The target is the gamma-butyrobetaine hydroxylase-like N-terminal domain-containing protein from Halomonas.

Target sequence: MTAIANSREHLRHTIAPPDGVHLNRRTREVEIRWPDGRTDRLACLTLRAACACSSCLHAKRSGRLALYDADITVVNAKPFGVSGLQLFFSDGHSRGVFPWAYLRELGGAE

Starting nanobody, numbered sequentially along the chain: QVKLEESGGGLVQAGGSLRLSCAASGSVSRILLLGWFRQAPGKEREFVADIDKYFDSTYYADSVKGRFTIYRDNYKNTVYLQMNSLKPEDTAVYYCNAILIIGSPSYWGQGTQVTVSS

Predicted complex (target, then binder):
Amino acid sequence: MTAIANSREHLRHTIAPPDGVHLNRRTREVEIRWPDGRTDRLACLTLRAACACSSCLHAKRSGRLALYDADITVVNAKPFGVSGLQLFFSDGHSRGVFPWAYLRELGGAE
Amino acid sequence: QVKLEESGGGLVQAGGSLRLSCAASGSVSRILLLGWFRQAPGKEREFVADIDKYFDSTYYADSVKGRFTIYRDNYKNTVYLQMNSLKPEDTAVYYCNAILIIGSPSYWGQGTQVTVSS
Repeated sequence: MTAIANSREHLRHTIAPPDGVHLNRRTREVEIRWPDGRTDRLACLTLRAACACSSCLHAKRSGRLALYDADITVVNAKPFGVSGLQLFFSDGHSRGVFPWAYLRELGGAE
Repeated sequence: QVKLEESGGGLVQAGGSLRLSCAASGSVSRILLLGWFRQAPGKEREFVADIDKYFDSTYYADSVKGRFTIYRDNYKNTVYLQMNSLKPEDTAVYYCNAILIIGSPSYWGQGTQVTVSS
């Protein structure tokens, strides 16, 4: 009862939204063009493994190994307010909202 | 490589308060969740509370809601657990825990003892 809305109530953007988002099914990447001219290409598998929705976070807290289809794709993407992007994955997972700052950090991955 | 250093544990009477601190260092940019688990003697380690990097969203175990508050320092990669209205059943070793965006399981601190006397 008590935790139901917490993540959504605290959602906020920390950087400006991108100029464009492109879903590349052939490469299984999400391409993000940022206002500063940088373009990031994020593997769909990386994005699926990085999902921070409440159920994915719960699984991570439980220590469970997550197994994802190597062929996973992002089949749709919708803006979530001004704060981020909701991604719809080919495995039916659609609860993931990715803040722009999070996507930017994933694209700068070490 | 993330290192977690806890502090603030100790002995306190029931009804009292303590504040735990956990300072994260190393490759901290990849931390998604920073928070606390606890383990009483003879029991399994259980989740207490955490806070996420991007939304400042907090999540608490039912047994501590309303009594414990987790918060972070914006500049220091430090998380605090304010524990109020402590009960003897809160007695445990408290471990800081960092869950990363990608990769292996979480990182753990060495633990700090909290003892609540009746």

All structures and binding outcomes here are predictions from modeled interfaces, not measurements.

The first candidate carried Y59Q in CDR2, where tyrosine lay against the target's Arg61. The model suggested that this hindered recognition. No reliable pose emerged, but glutamine probably could not match the flat surface that a ring offers arginine.

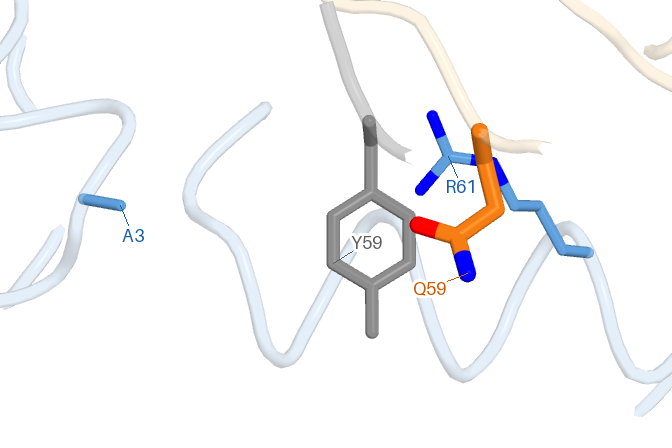
Y59Q near the target's Ala3 and Arg61, with the old side chain gray, the new one orange and target residues blue. Dashes in these pictures mark polar contacts in a single prediction; the text counts only contacts that most of the models share.

The next candidate combined R30Y in CDR1 with F55A and D56N in CDR2. Arg30 had grazed the target's Glu105, Phe55 its Ser7 and His10, and Asp56 its His10. Predicted binding deteriorated sharply. The complex could not be placed with confidence, and such light contacts did not explain the loss.

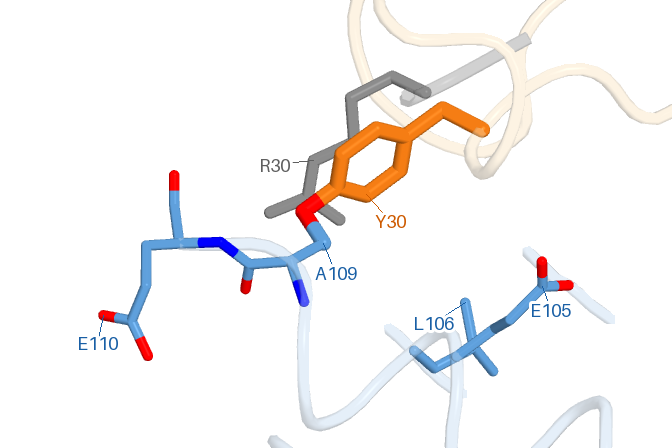
R30Y with the target's Glu105, Leu106, Ala109 and Glu110.

D50W in CDR2 came with I102L in CDR3. Asp50 had formed a salt bridge with the target's Arg61, and Ile102 had touched its Ala50. This variant was predicted to be a far worse binder, and it had no dependable pose. Trading a charge partner for a bulky ring was a plausible cause, though neither replacement was tested alone.

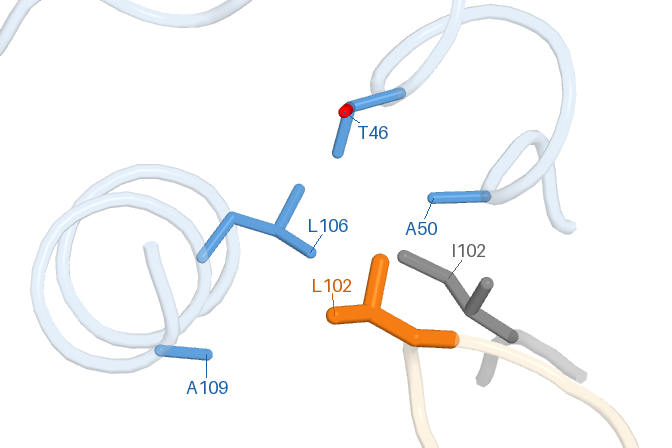
I102L with the target's Thr46, Ala50, Leu106 and Ala109.

S57P replaced a CDR2 serine with no lasting target contact. Introducing it left predicted affinity about the same, and it was not kept. Proline also stayed clear of the target, which may explain the tolerance, although the pose moved and the binder's Phe55 reached the target's Val97.

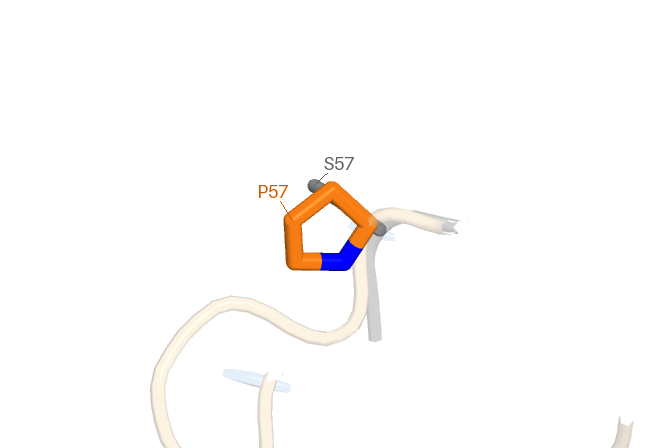
S57P, with the old binder laid onto the new pose and no target residue close enough to draw.

I101M changed a CDR3 isoleucine that rested on the target's Leu106. The model suggested greatly enhanced recognition, and this became the working design. Methionine packed against the target's Tyr102, Glu105 and Leu106 and made a backbone hydrogen bond with Lys60. Its longer, flexible chain probably spread along that helix as branched isoleucine could not.

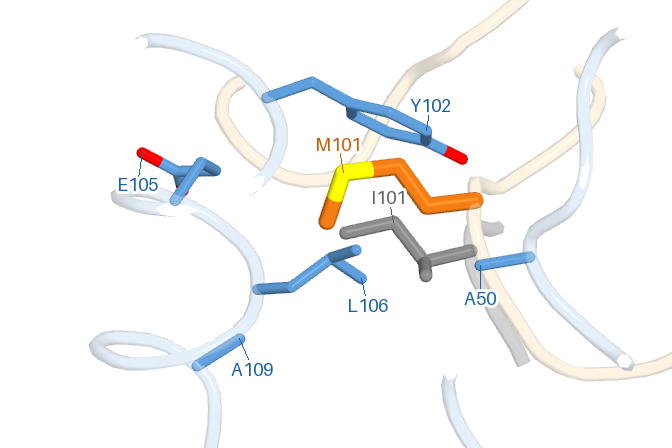
I101M with the target's Ala50, Tyr102, Glu105, Leu106 and Ala109.

I99A and L100T altered neighboring CDR3 residues. Ile99 had leaned on the target's Lys60 and Arg61, while Leu100 only brushed Lys60. Relative to the working design, predicted binding fell steeply. No trustworthy pose was found, but smaller side chains may have left the hydrocarbon stems of those basic residues uncovered.

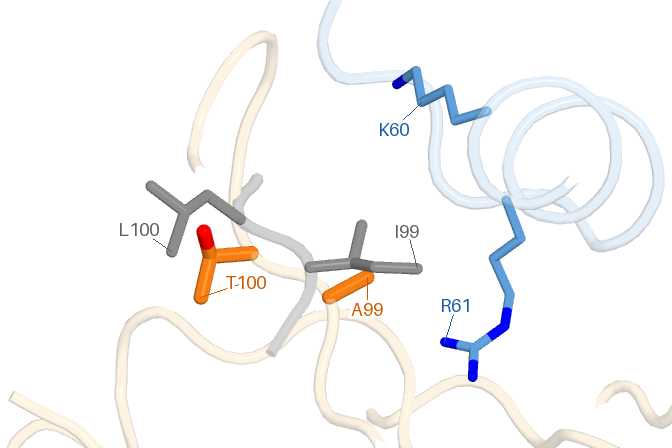
I99A and L100T with the target's Lys60 and Arg61.

K53L replaced a CDR2 lysine that skimmed the target's His13. The variant was modeled as a much worse binder. In a shifted pose, leucine met the target's Leu11, and the binder's Val28 engaged Glu9 and His10. Meanwhile, the binder's Asp50 lost its packing on Arg61, and Ile99 left both Lys60 and Arg61. The new contacts apparently did not compensate.

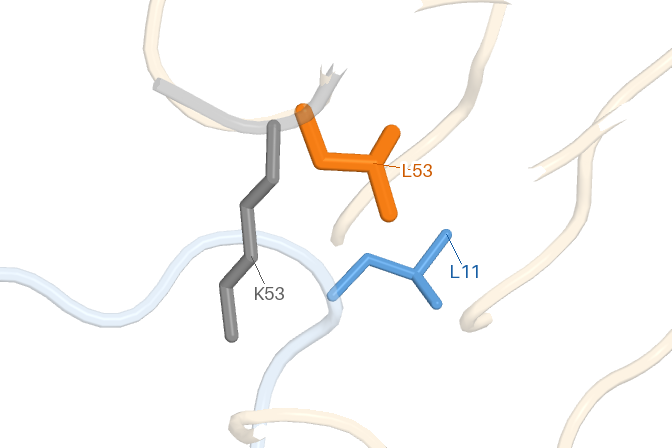
K53L and the target's Leu11, with the old binder laid onto the new pose.

R30H, D50E and M101I came together. Arg30 had lightly touched the target's Glu105 and Ala109, Asp50 had paired with Arg61, and Met101 had contacted Lys60, Tyr102, Glu105 and Leu106. Introducing them greatly lowered predicted affinity, leaving no credible pose. Undoing the earlier methionine gain probably contributed, so the effect of a longer acid at position 50 remained unclear.

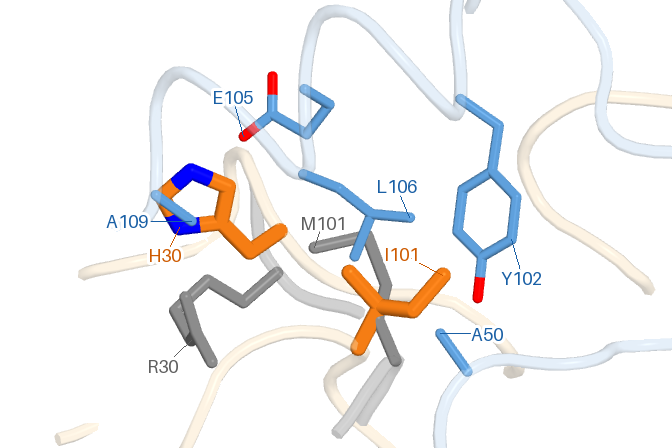
M101I and R30H laid onto the earlier design's pose, near the target's Tyr102, Glu105 and Leu106.

Another candidate joined L33W in CDR1 with F55N and L100F. Leu33 had sat against the target's Leu57 and Arg61, Phe55 against its Ala52 and Pro99, and Leu100 at the edge of Lys60. The model suggested badly hindered recognition and offered no firm pose. Crowding by the new rings or loss of phenylalanine's nonpolar contacts could each have mattered.

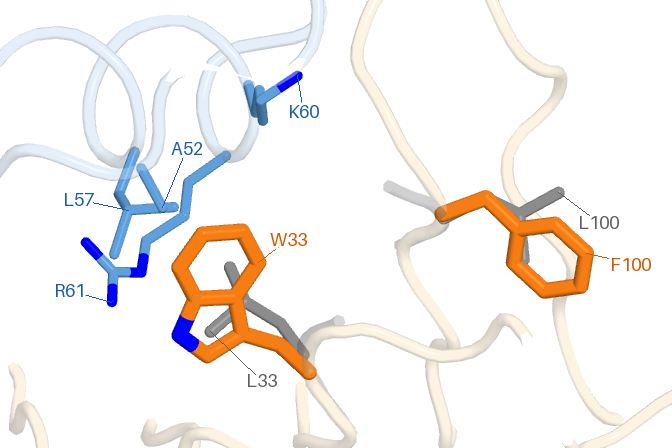
L33W and L100F laid onto the earlier design's pose, near the target's Ala52, Leu57, Lys60 and Arg61.

L33Y, D50Q and I102M touched all three loops. Leu33 had contacted the target's Leu57 and Arg61, Asp50 its Arg61, and Ile102 its Thr46, Ala50 and Leu106. Predicted binding deteriorated greatly. In a changed pose, Tyr33 hydrogen-bonded to the backbone of the target's Ala52, and Met102 spread from Ala50 toward Lys60. Gln50 made only a hydrogen bond to Arg61 in place of the salt bridge, while the binder's Tyr59 and Ile99 left that arginine. Loosening this cluster may have outweighed the additions.

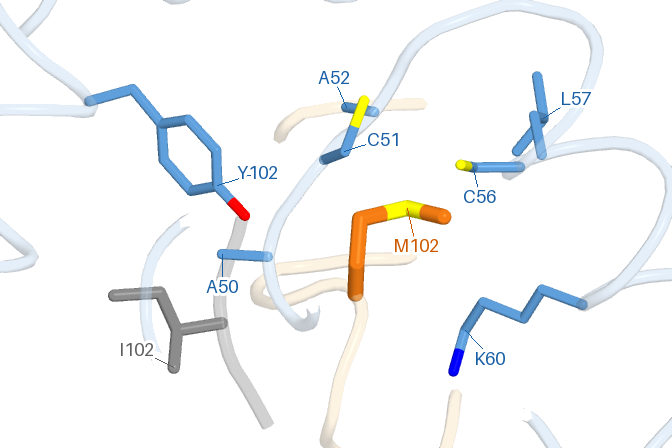
I102M near the target's Ala50, Ala52, Leu57 and Lys60, with the old binder laid onto the new pose.

I99L exchanged the isoleucine against the target's Lys60 and Arg61 for its isomer. The variant was predicted to bind worse than the working design. The pose shifted and leucine retained only Lys60, suggesting that shape mattered here as well as hydrophobicity.

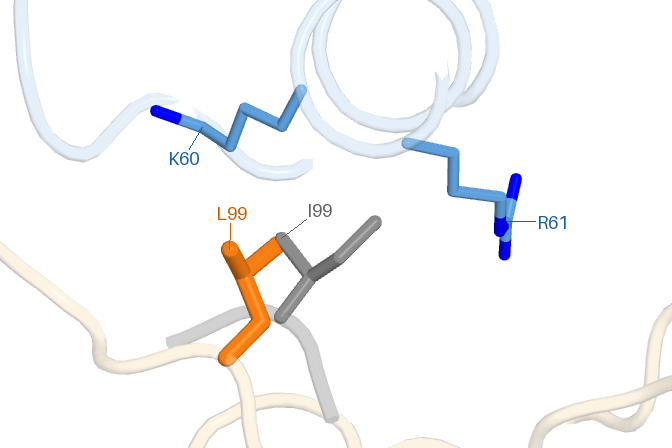
I99L with the target's Lys60 and Arg61.

S29F in CDR1 was paired with I99M. Ser29 had hydrogen-bonded to the target's Glu105, and Ile99 had covered Lys60 and Arg61. Introducing the pair sharply lowered expected affinity, and the pose was uncertain. Phenylalanine could not supply serine's hydroxyl, and methionine lacked isoleucine's branching, so either might have been responsible.

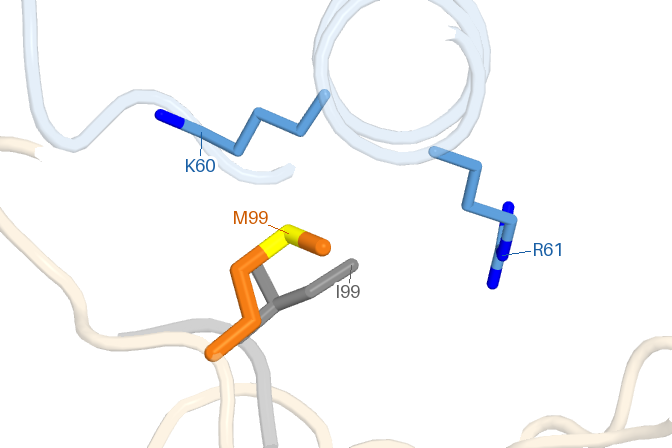
I99M with the target's Lys60 and Arg61.

D52A in CDR2 accompanied I102L and S106Q in CDR3. Asp52 and Ser106 had no persistent contacts, while Ile102 touched the target's Thr46, Ala50 and Leu106. The model suggested much enhanced recognition, and all three entered the working design. The binder's Ala52 grazed the target's Leu57, Leu102 packed against Thr46, Ala49 and Ala50, and Gln106 hydrogen-bonded to the backbone of Lys60. The binder's Phe55 also gained the target's Tyr102, though Ile99 lost Arg61. Glutamine's reach and the removal of an acid near nonpolar surface may have helped, but the credit could not be divided.

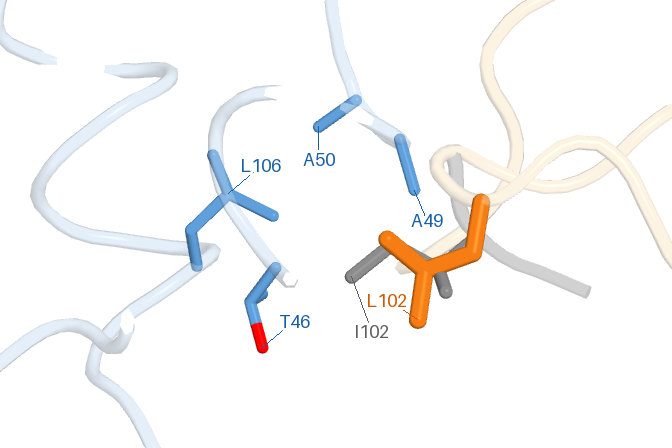
I102L with the target's Thr46, Ala49, Ala50 and Leu106.

S29G and Y54E followed. Ser29 had bonded to the target's Glu105, and Tyr54 in CDR2 had lain against its His13, Ala101, Tyr102 and Glu105. Predicted binding dropped heavily, with no convincing pose. Likely reasons included the missing hydroxyl, the missing ring and a new negative charge beside Glu105.

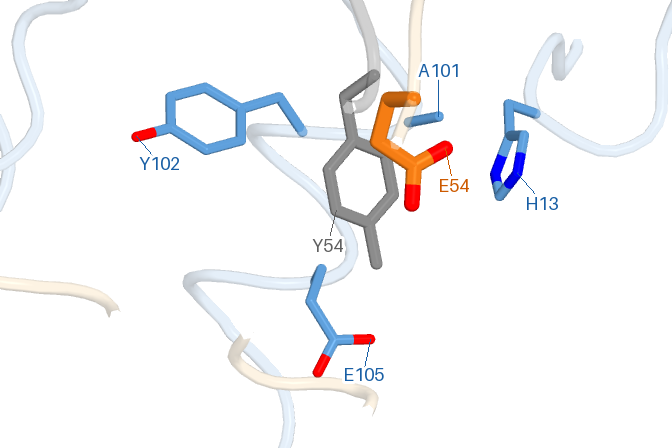
Y54E laid onto the earlier design's pose, near the target's His13, Ala101, Tyr102 and Glu105.

K53L returned, now with L100H. Lys53 had been just touching the target's His13, and Leu100 its Lys60. This variant was predicted to be a better binder and became the working design. Leu53 made no stable contact, and His100 only brushed Lys60. As the pose shifted, the binder's Arg30 gained a hydrogen bond to the backbone of the target's Gly108, and Tyr54 left His13. The replaced residues' own contacts did not explain the gain. Since K53L alone had hurt an earlier design, its effect probably depended on the surrounding sequence.

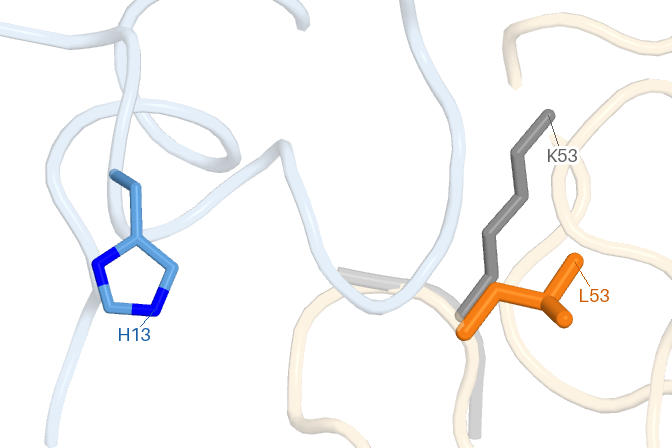
K53L with the target's His13.

L33S, I99N and H100L were then combined. Leu33 had rested on the target's Leu57, Ile99 on its Lys60, and His100 at the margin of Lys60. Introducing them lowered predicted affinity considerably. No pose was reliable, but polar residues at 33 and 99 probably gave up useful hydrophobic packing.

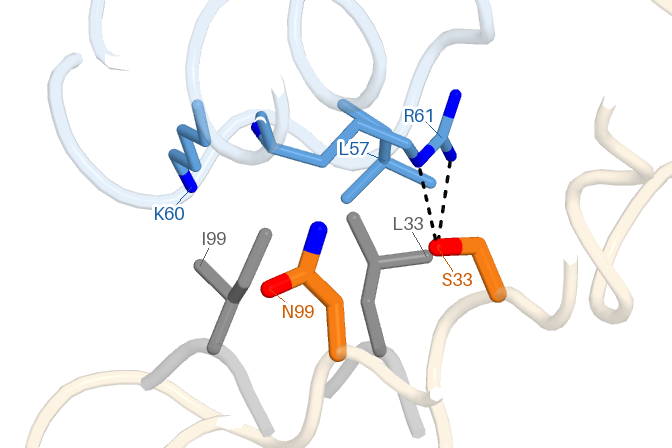
L33S and I99N with the target's Leu57, Lys60 and Arg61.

S29H, R30T and D50Y replaced a set of polar contacts. Ser29 had bonded to the target's Glu105, and Asp50 had paired with Arg61. Arg30 had formed a salt bridge with Glu105, bonded to the backbone of Glu105, Leu106 and Gly108, and packed against Glu110. The model suggested severely hindered recognition. In a displaced pose, His29 merely packed against Glu105, Thr30 lost steady contact, and Tyr50 and the binder's Phe37 lay against Arg61. Packing apparently could not replace the lost salt bridges and hydrogen bonds.

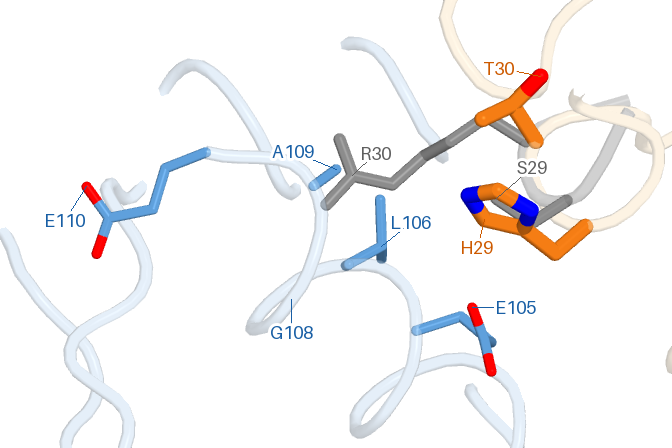
R30T and S29H with the target's Glu105, Leu106, Gly108, Ala109 and Glu110.

The best design overall carried D52A, K53L, L100H, I101M, I102L and S106Q. It had a confidently modeled interface and was predicted to bind far better than the starting nanobody.

Its sequence: QVKLEESGGGLVQAGGSLRLSCAASGSVSRILLLGWFRQAPGKEREFVADIALYFDSTYYADSVKGRFTIYRDNYKNTVYLQMNSLKPEDTAVYYCNAIHMLGSPQYWGQGTQVTVSS

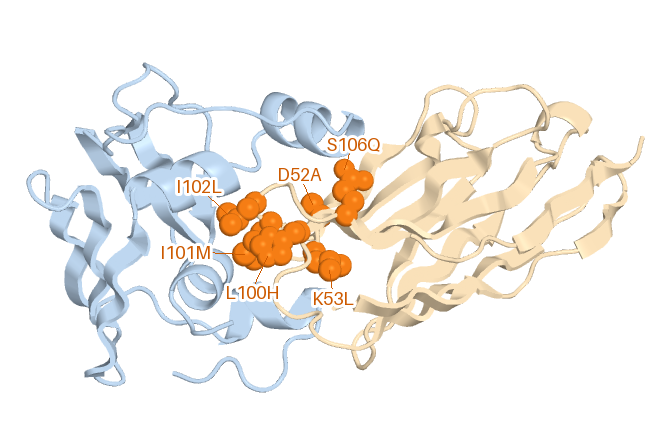
The whole final complex, with the target pale blue, the binder pale orange and side chains that differ from the start as orange spheres.

The predictions favor a binder that engages two helical patches. Around the target's Tyr102, Glu105 and Leu106, they favor flexible methionine at binder position 101, the clearest single gain, with aromatic rings at 54 and 55. A small hydrogen-bonding residue at 29 and arginine at 30 complement Glu105 and the nearby backbone.

Around the target's Leu57, Lys60 and Arg61, they favor aspartate at binder position 50 and the rings of Tyr59 and framework Phe47 against the arginine. Leucines at 32 and 33 and isoleucine at 99 supply nonpolar packing, and glutamine at 106 reaches the backbone of Lys60. Nearby, leucine at 102 covers the target's Ala49 and Ala50.

The predictions disfavor glutamine at 59 and even the conservative change to leucine at 99. Less certainly, because these replacements came in groups, they argue against removing either salt bridge, putting an acid beside the target's Glu105, or making the hydrophobic contact residues small or polar.